# Side-chain requirements of a minibinder against 3-hydroxyacyl-CoA dehydrogenase

A methionine set in a glycine-rich stretch marked one end of the site studied on 3-hydroxyacyl-CoA dehydrogenase from Enterobacteriaceae. From there, a target helix presented small and aliphatic side chains leading to a histidine, with hydrophobic strand residues and several basic residues nearby.

Target sequence: MMINVQTVAVIGSGTMGAGIAEVAASHGHQVLLYDISAEALTRAIDGIHARLNSRVTRGKLTAETCERTLKRLIPVTDIHALAAADLVIEAASERLEVKKALFAQLAEVCPPQTLLTTNTSSISITAIAAEVKILNVLRGCIFLTRHR

The starting design was a helical minibinder of 94 residues: GKEEKLKEIKESLEATEEFIKFLEENPDNKENAFILSVIFAIVMHIAEKHIGEGVFDELKEEILYENPENIELKKETLKEVREELKEKIEELSQ

Predicted structure:
């Protein structure tokens, strides 16, 4: 069963997180870009804006679409805002203990149908792209929660 | 160290090959263009740590934003990334 994703949460506003947020917003999704630092969020959104403006200048994007895309990006510093997400993509930390604590919070905050993912050096593409049960893999593999 | 770096490159290669296989087995998956683009962005980010940034910038722009439904271009680009990663493994194994 395919998951209908309207709202994407991205955790971490570094290079990877900002890139994922930009992709999701450009595809028409509402994006909750989460970081503990409001300043990091501002810089990430400014960077996304600059890249979108570059596309407008090059004739690859209209100014109207750029504005709509930017409005889909919602900076948040409160993890409870992520309860609205259909898909959560963790792009912040390589530390296993930090990831474990974060996913425990997300499991409490998010409804059971929310897909939870992480961007580690080990990725199971089959688990992400298919209707699959999510296995908690503490050895750095992607953790996904399957929609039932 | 060299052993850890080699392990990371091999993991990146495995992820790249798994995604190529998925795209070969699912050639008409345009309705999932968003999730395939997210997976592509993740795989590319990890791979570029090892093969160098900037090399694929124009292809990434087309794949992620201009023509996200182009499964063949995603696959062709990943095959190039696969070969670059294999070269890095060879270099570090000498």
């Amino acid at each position: 069963m395919m998951i209908n994703v309207q709202t994407v949460a991205v955790i971490g506003s570094g290079t990877m997180g900002a890139g994922i947020a930009e992709v999701a917003a450009s595809h028409g999704h509402q994006v909750l870009l989460y970081d503990i630092s409001a300043e990091a969020l501002t810089r990430a959104i400014d960077g996304i804006h600059a890249r979108l403006n570059s596309r407008v200048t090059r004739g690859k994007l209209t100014a109207e679409t750029c504005e709509r895309t930017l409005k889909r990006l919602i900076p948040v510093t409160d993890i409870h805002a992520l309860a609205a997400a259909d898909l959560v993509i963790e792009a912040a930390s390589e530390r296993l203990e930090v990831k474990k604590a974060l996913f425990a919070q997300l499991a409490e905050v998010c409804p059971p149908q929310t897909l939870l993912t992480t961007n580690t050096s080990s990725i199971s593409i089959t688990a992400i792209a298919a209707e699959v049960k999510i296995l908690n893999v503490l050895r750095g593999c992607i953790f996904l929660t399957r929609h039932r | 160290g060299k052993e850890e770096k080699l392990k990371e490159i091999k993991e990146s290669l495995e992820a790249t090959e798994e995604f190529i296989k998925f795209l070969e087995e699912n050639p008409d998956n345009k309705e999932n263009a968003f999730i395939l683009s997210v997976i592509f962005a993740i795989v590319m980010h990890i791979a570029e740590k090892h093969i160098g940034e900037g090399v694929f910038d124009e292809l990434k722009e087309e794949i992620l934003y201009e023509n996200p439904e182009n499964i063949e271009l995603k696959k062709e680009t990943l095959k190039e990334v696969r070969e670059e990663l294999k070269e890095k493994i060879e270099e570090l194994s000498q």

Structures were computed rather than measured, and each mutation's effect was inferred from how a prediction model scored the interface.

In the starting model, the binder's second helix laid F34, V38, I39, I42 and H45 against the target, the last two meeting that methionine, M16. The first helix lay against target I125, T126 and A129. The third brought L64 and Y65 to target V23, and E61 and E66 to the basic residues. Each variant was made from, and compared with, the best design so far, termed the working design.

## 1. E11D and Y65K

With E11D and Y65K together, predicted affinity fell sharply. Binder E11, in the first helix, had only grazed target S121, whereas Y65, in the third, had rested against target E22, V23, S26 and R55. The variant could not be placed reliably on the target and was discarded. Exchanging a well-packed ring for a positive charge beside an arginine seemed the likelier cause, although the two mutations were not separated.

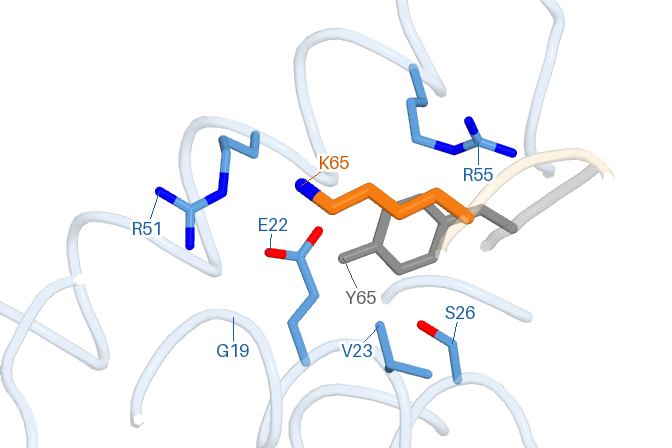
Y65K is shown with the old side chain in gray, the new one in orange, and target residues including E22, V23, S26 and R55 in blue. Only one of the repeated predictions is pictured each time, with dashes for its possible hydrogen bonds; the text counts only contacts that most of the models share.

## 2. E61G and Y65K

The pairing of E61G with Y65K also underperformed greatly in silico. Binder E61 had formed salt bridges with target R55 and R58, so the third helix lost both a complementary charge and its aromatic contact, and no dependable binding arrangement emerged. Glycine may also have weakened the helix. Y65K was common to both variants so far, which cast suspicion on it without isolating its effect.

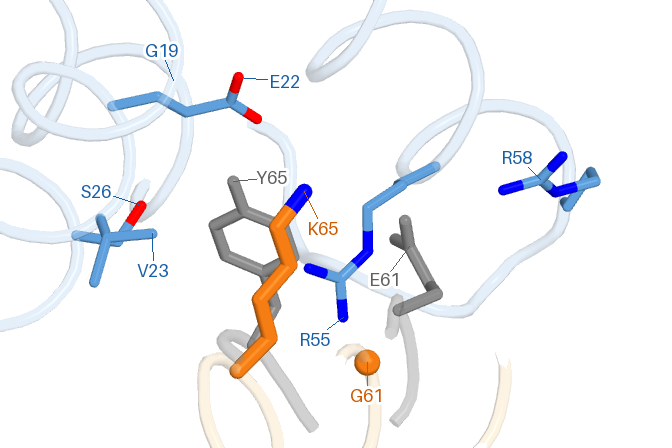
Y65K and E61G are shown near target E22, V23, S26, R55 and R58.

## 3. I35M and Y65F

Predicted affinity rose when I35M was combined with Y65F, and this variant became the working design. In the binder's second helix, I35 had scarcely reached target L87, while the longer, more flexible M35 settled against target V132. F65 kept the tyrosine's contacts with target E22, V23, S26 and R55, suggesting that the hydroxyl was dispensable. The gain could not be assigned to either mutation alone.

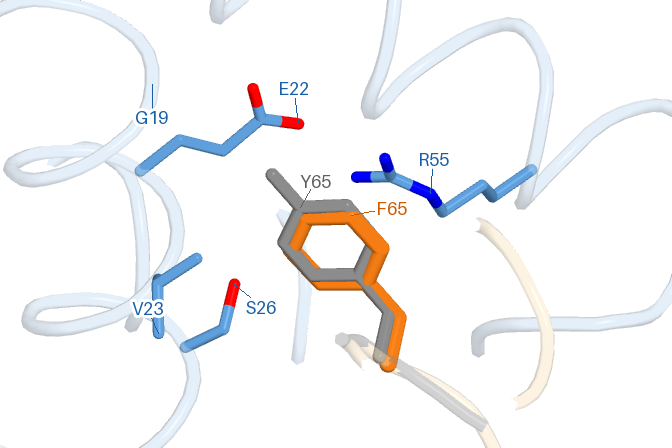
Y65F is shown with target G19, E22, V23, S26 and R55.

## 4. M35I and I46K

Reverting one position with M35I while adding I46K left predicted affinity about level. Binder residue 35 exchanged its contact with target V132 for one with I128. Further along the second helix, I46 had leaned on target S121, whereas K46 only brushed N119, T120 and S121. Either both mutations were close to neutral or their effects cancelled. The working design kept M35 and I46.

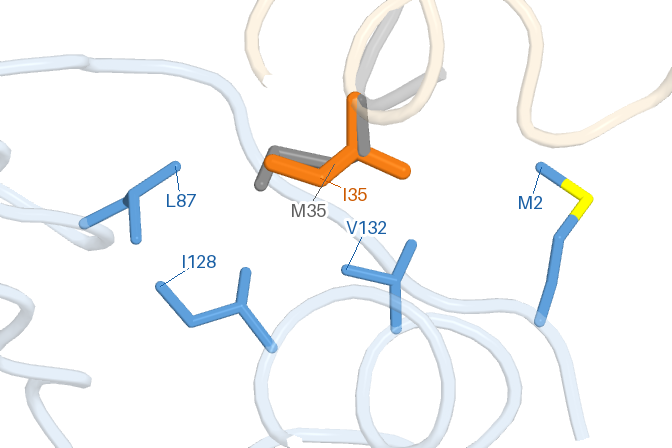
M35I is shown among target M2, L87, I128 and V132.

## 5. F34I

F34I was expected to reduce affinity severely. Near the start of the binder's second helix, F34 had nestled among target V8, V23, A24, H27 and H29, and with isoleucine the model found no convincing complex. A broad, flat ring can span aliphatic side chains and histidines at once, and the shorter, branched replacement probably could not fill the same space.

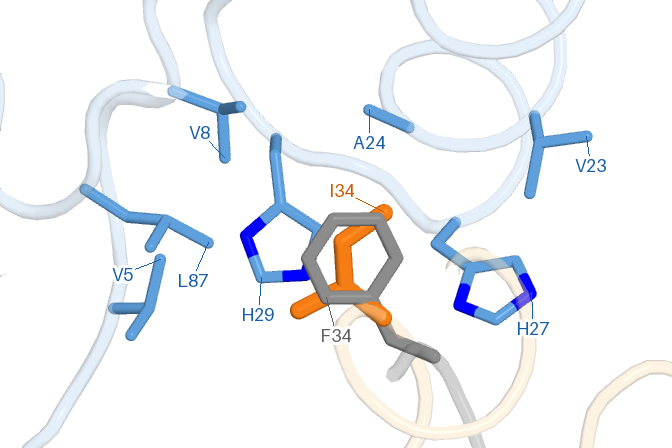
F34I is shown with target residues including V8, V23, A24, H27 and H29.

## 6. I39L

The I39L variant was about equal to the working design by the score and was not retained. Binder I39, in the second helix, had packed against target I128 and A129, while leucine made only glancing contact with I125 and I128. Looser packing at no evident cost suggested that the exact shape of this aliphatic side chain mattered little.

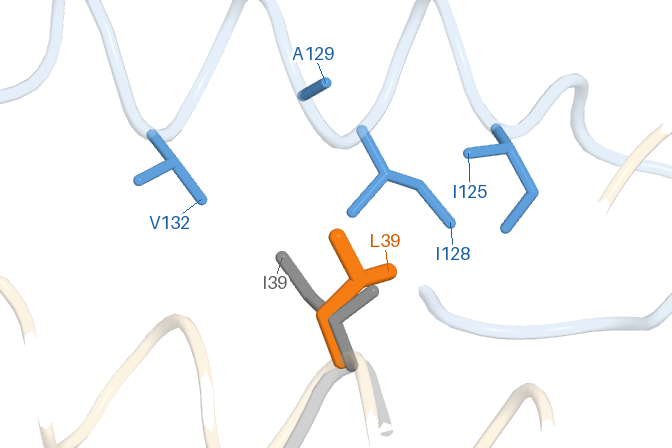
I39L is shown beside target I125, I128, A129 and V132.

## 7. A15G

A15G made no appreciable difference to predicted affinity, and alanine stayed. Its methyl group, on the binder's first helix, had touched target I125, whereas glycine held no consistent contact. The binder also shifted, losing the hydrogen bond from its E18 to target T126. Neither interaction therefore appeared to contribute much.

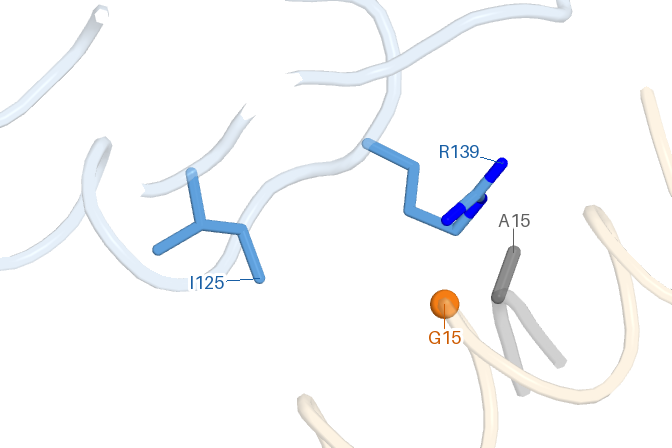
A15G is shown with target I125 and R139.

## 8. F65L

Predicted affinity was far lower with F65L. The binder's ring had covered target E22, V23, S26 and R55, and the leucine variant yielded no trustworthy placement. Because leucine is also nonpolar, hydrophobicity alone seemed insufficient. Tyrosine and phenylalanine were both accommodated, while variants carrying leucine or lysine were not, a pattern consistent with a need for an aromatic face against this part of the target.

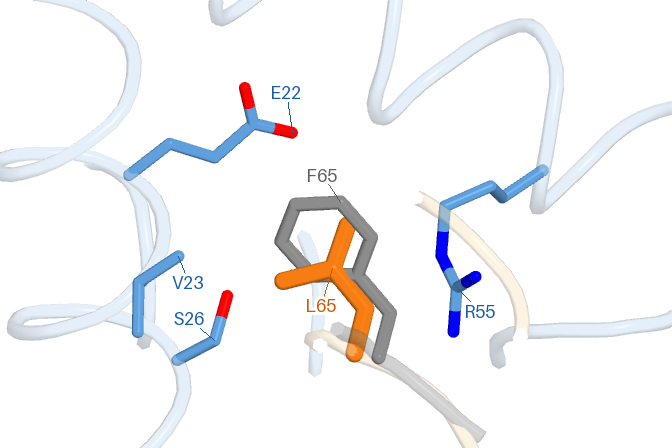
F65L is shown against target E22, V23, S26 and R55.

## 9. E66K

The charge reversal E66K was markedly inferior by the score. Binder E66, in the third helix, had lain against target K60 and formed a salt bridge with it. After the mutation, the binder's position was too uncertain for contacts to be assigned. Lysine presumably turned an attraction into a repulsion, in a region of the target that also carried R55 and R58.

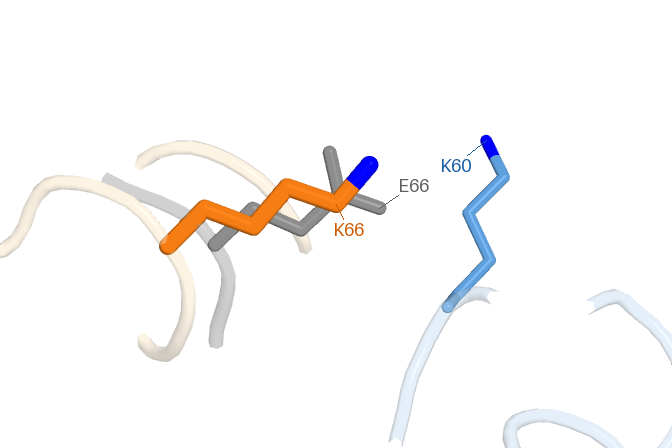
E66K is shown next to target K60.

## 10. H45K

H45K underperformed in silico, though less severely than E66K. Binder H45, in the second helix, had rested on target M16, and lysine reached both T15 and M16. The binder moved, and its E18 lost the hydrogen bond to target T126, but that loss had been harmless with A15G. The contacts thus gave no clear explanation, although a compact ring may suit this spot better than a flexible, charged chain.

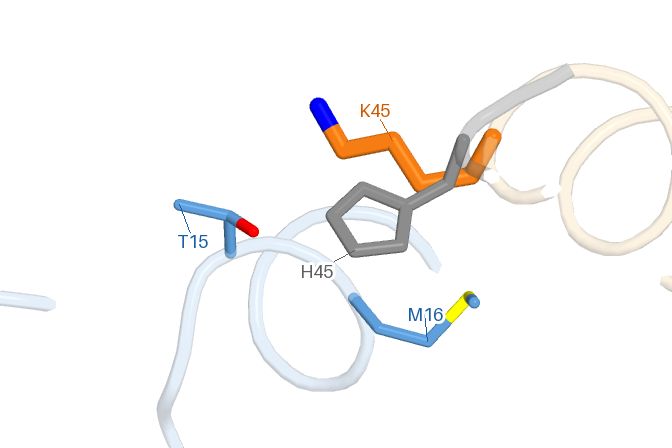
H45K is shown with target T15 and M16.

## 11. A15T

Predicted affinity was essentially unchanged by A15T, which was not carried forward. Threonine met target I125 just as alanine had. With glycine, alanine and threonine all performing similarly, this position on the binder's first helix appeared tolerant, at least among small residues.

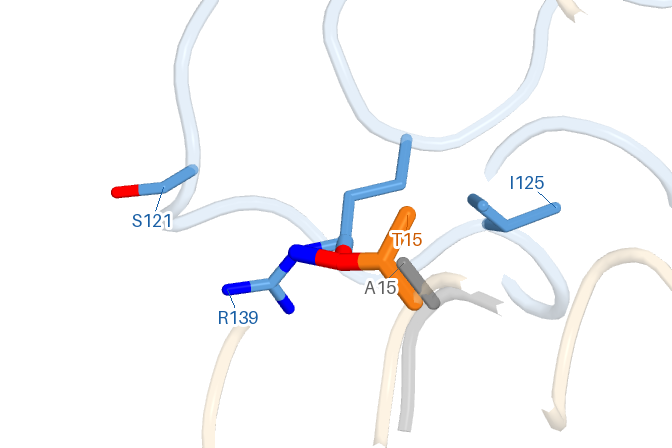
A15T is shown near target S121, I125 and R139.

## 12. S37Y

With S37Y, predicted affinity fell steeply. Binder S37, in the second helix, had made only marginal contact with target V23 and H27, and the tyrosine variant could not be modelled on the target with confidence. There was probably too little room for a large ring so near the target helix. Light contact by a small residue did not necessarily indicate an empty pocket.

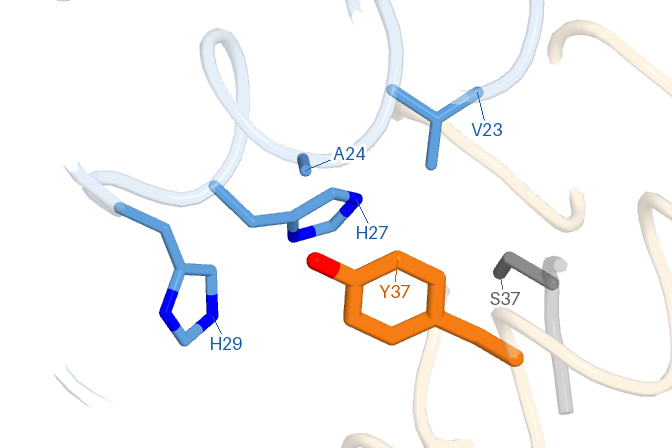
S37Y is shown facing target V23, A24, H27 and H29.

## 13. E61L

E61L was expected to reduce affinity greatly. Leucine could not replace the salt bridges from binder E61 to target R55 and R58, and no well-defined complex was obtained. Unlike the glycine tried earlier, leucine favors helices and was introduced alone. The result therefore pointed more directly to the negative charge as the useful feature of this third-helix position.

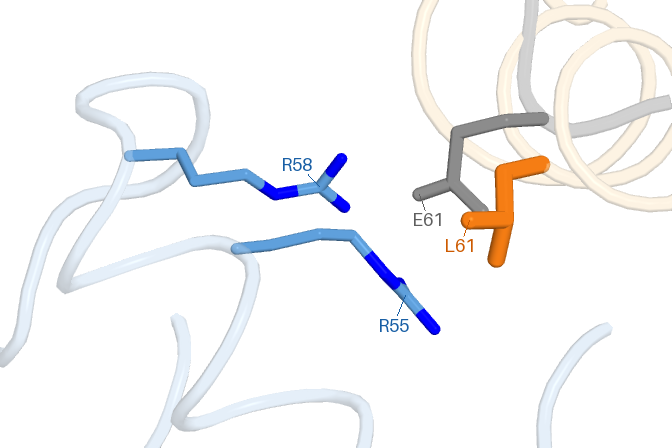
E61L is shown with target R55 and R58.

## 14. I46K

Introduced on its own, I46K outperformed the working design in silico and was carried forward with M35 and F65. In place of isoleucine's packing against target S121, the lysine lightly touched M16, N119, T120 and S121. The binder shifted, giving up the hydrogen bond from E18 to target T126 and the packing of E66 against target K60.

These contacts did not readily explain the gain, although lysine may have suited the polar surroundings better. Variant 4 had differed from this one only in carrying I35 and had shown no gain, implying that methionine was the better residue there, at least alongside K46.

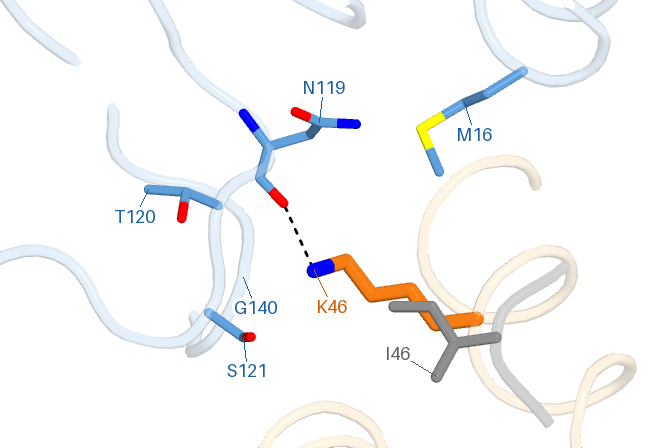
I46K is shown near target M16, N119, T120 and S121.

## 15. F34I

F34I, repeated in the new working design, was again far inferior by the score. Binder F34 had still occupied its place among target V8, V23, A24, H27 and H29, and isoleucine once more left the binding mode unresolved. The apparent need for the ring had survived the shift that accompanied K46.

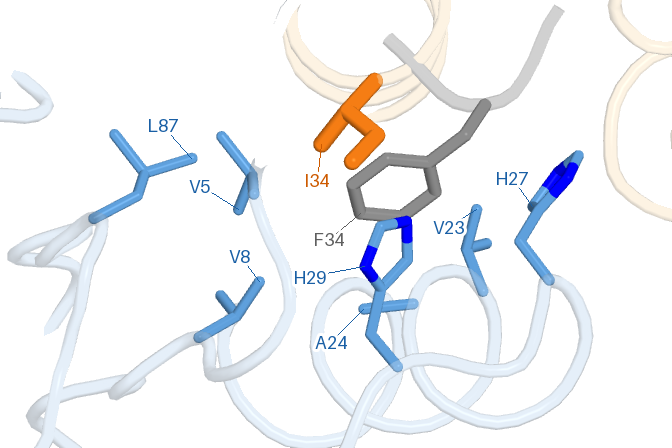
F34I is shown amid target V5, V8, V23, A24, H27, H29 and L87.

## 16. I42Y

Predicted affinity was much lower for I42Y. Binder I42, in the second helix, had fitted against target M16, I20 and N119. Tyrosine kept M16 and N119 but lost I20, and the binder was displaced. The longer side chain with its polar tip probably could not sit in the space that isoleucine had filled, so I42 was kept.

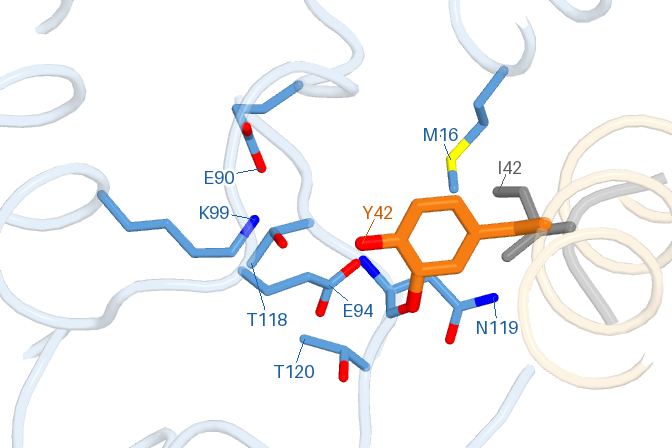
I42Y is shown with target residues including M16, T118, N119 and T120.

## 17. A41F

A41F was expected to enhance affinity greatly and joined the working design. Binder A41, in the second helix, had made no persistent contact, whereas phenylalanine lay across target M16, G19 and I20. Lacking a side chain, G19 plausibly left a shallow hollow between hydrophobic neighbors that a flat ring could cover.

Elsewhere, binder M35 gained contact with target L144, and binder H45 formed a hydrogen bond to target T15. Binder F34 and V38 lost their respective contacts with target V23 and I89. The benefit may thus have reflected both the ring's own packing and adjustments along the helix.

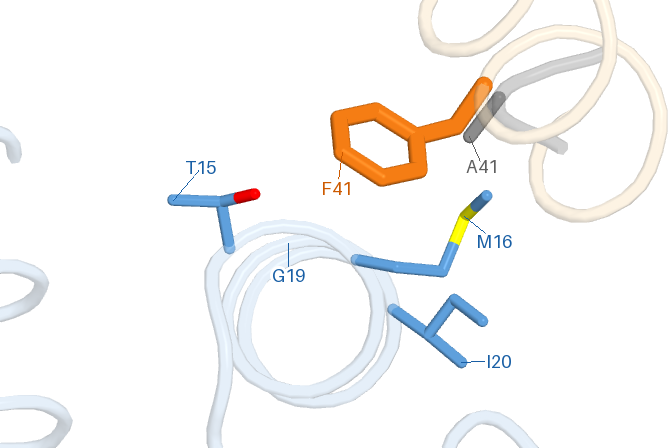
A41F is shown against target T15, M16, G19 and I20.

## The final design and the preferences of the site

The best design overall was variant 17, which carried I35M, A41F, I46K and Y65F. Its predicted affinity was far higher than that of the starting design, and its interface was modelled with confidence.

Final sequence: GKEEKLKEIKESLEATEEFIKFLEENPDNKENAFMLSVIFFIVMHKAEKHIGEGVFDELKEEILFENPENIELKKETLKEVREELKEKIEELSQ

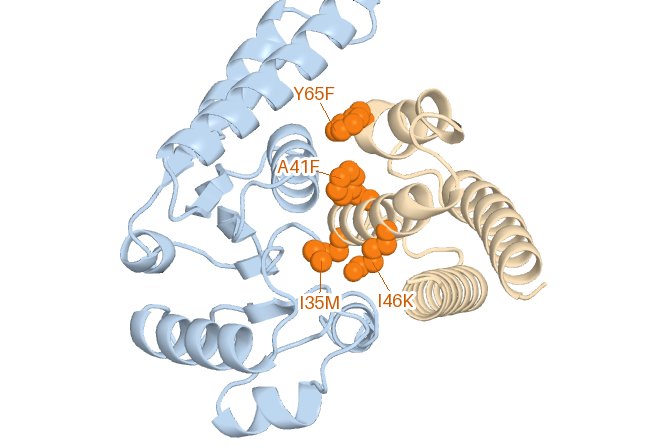
The whole final complex is shown with the target in pale blue, the binder in pale orange, and side chains that differ from the start as orange spheres.

Several contacts in this model differed from those at the start. Binder E14 and E18 formed salt bridges with target R139, and binder F22 and I39 met target C141. Binder M35 lay against target L87 and L144, and binder K46 against target M16 and L138.

The predictions favored three aromatic side chains arranged along the target helix: F41 over M16, G19 and I20; F34 among A24, H27 and the nearby V8 and H29; and a ring at binder position 65 against E22, V23, S26 and the adjacent R55. On the binder's second helix, they also preferred isoleucine at 42, histidine at 45, and methionine at 35 together with lysine at 46. On the third, they favored glutamate at 61, facing target R55, and glutamate over lysine at 66, although the contact with target K60 was absent from the final model. Binder positions 15 and 39 tolerated the modest changes tried.

The changes to avoid, by the same predictions, were replacing the rings at 34 or 65 with aliphatic chains, removing or reversing negative charge opposite the target's basic residues, and placing lysine at 45 or tyrosine at 37 or 42. An added ring was favored only at 41, where the target appeared to offer an uncovered nonpolar surface.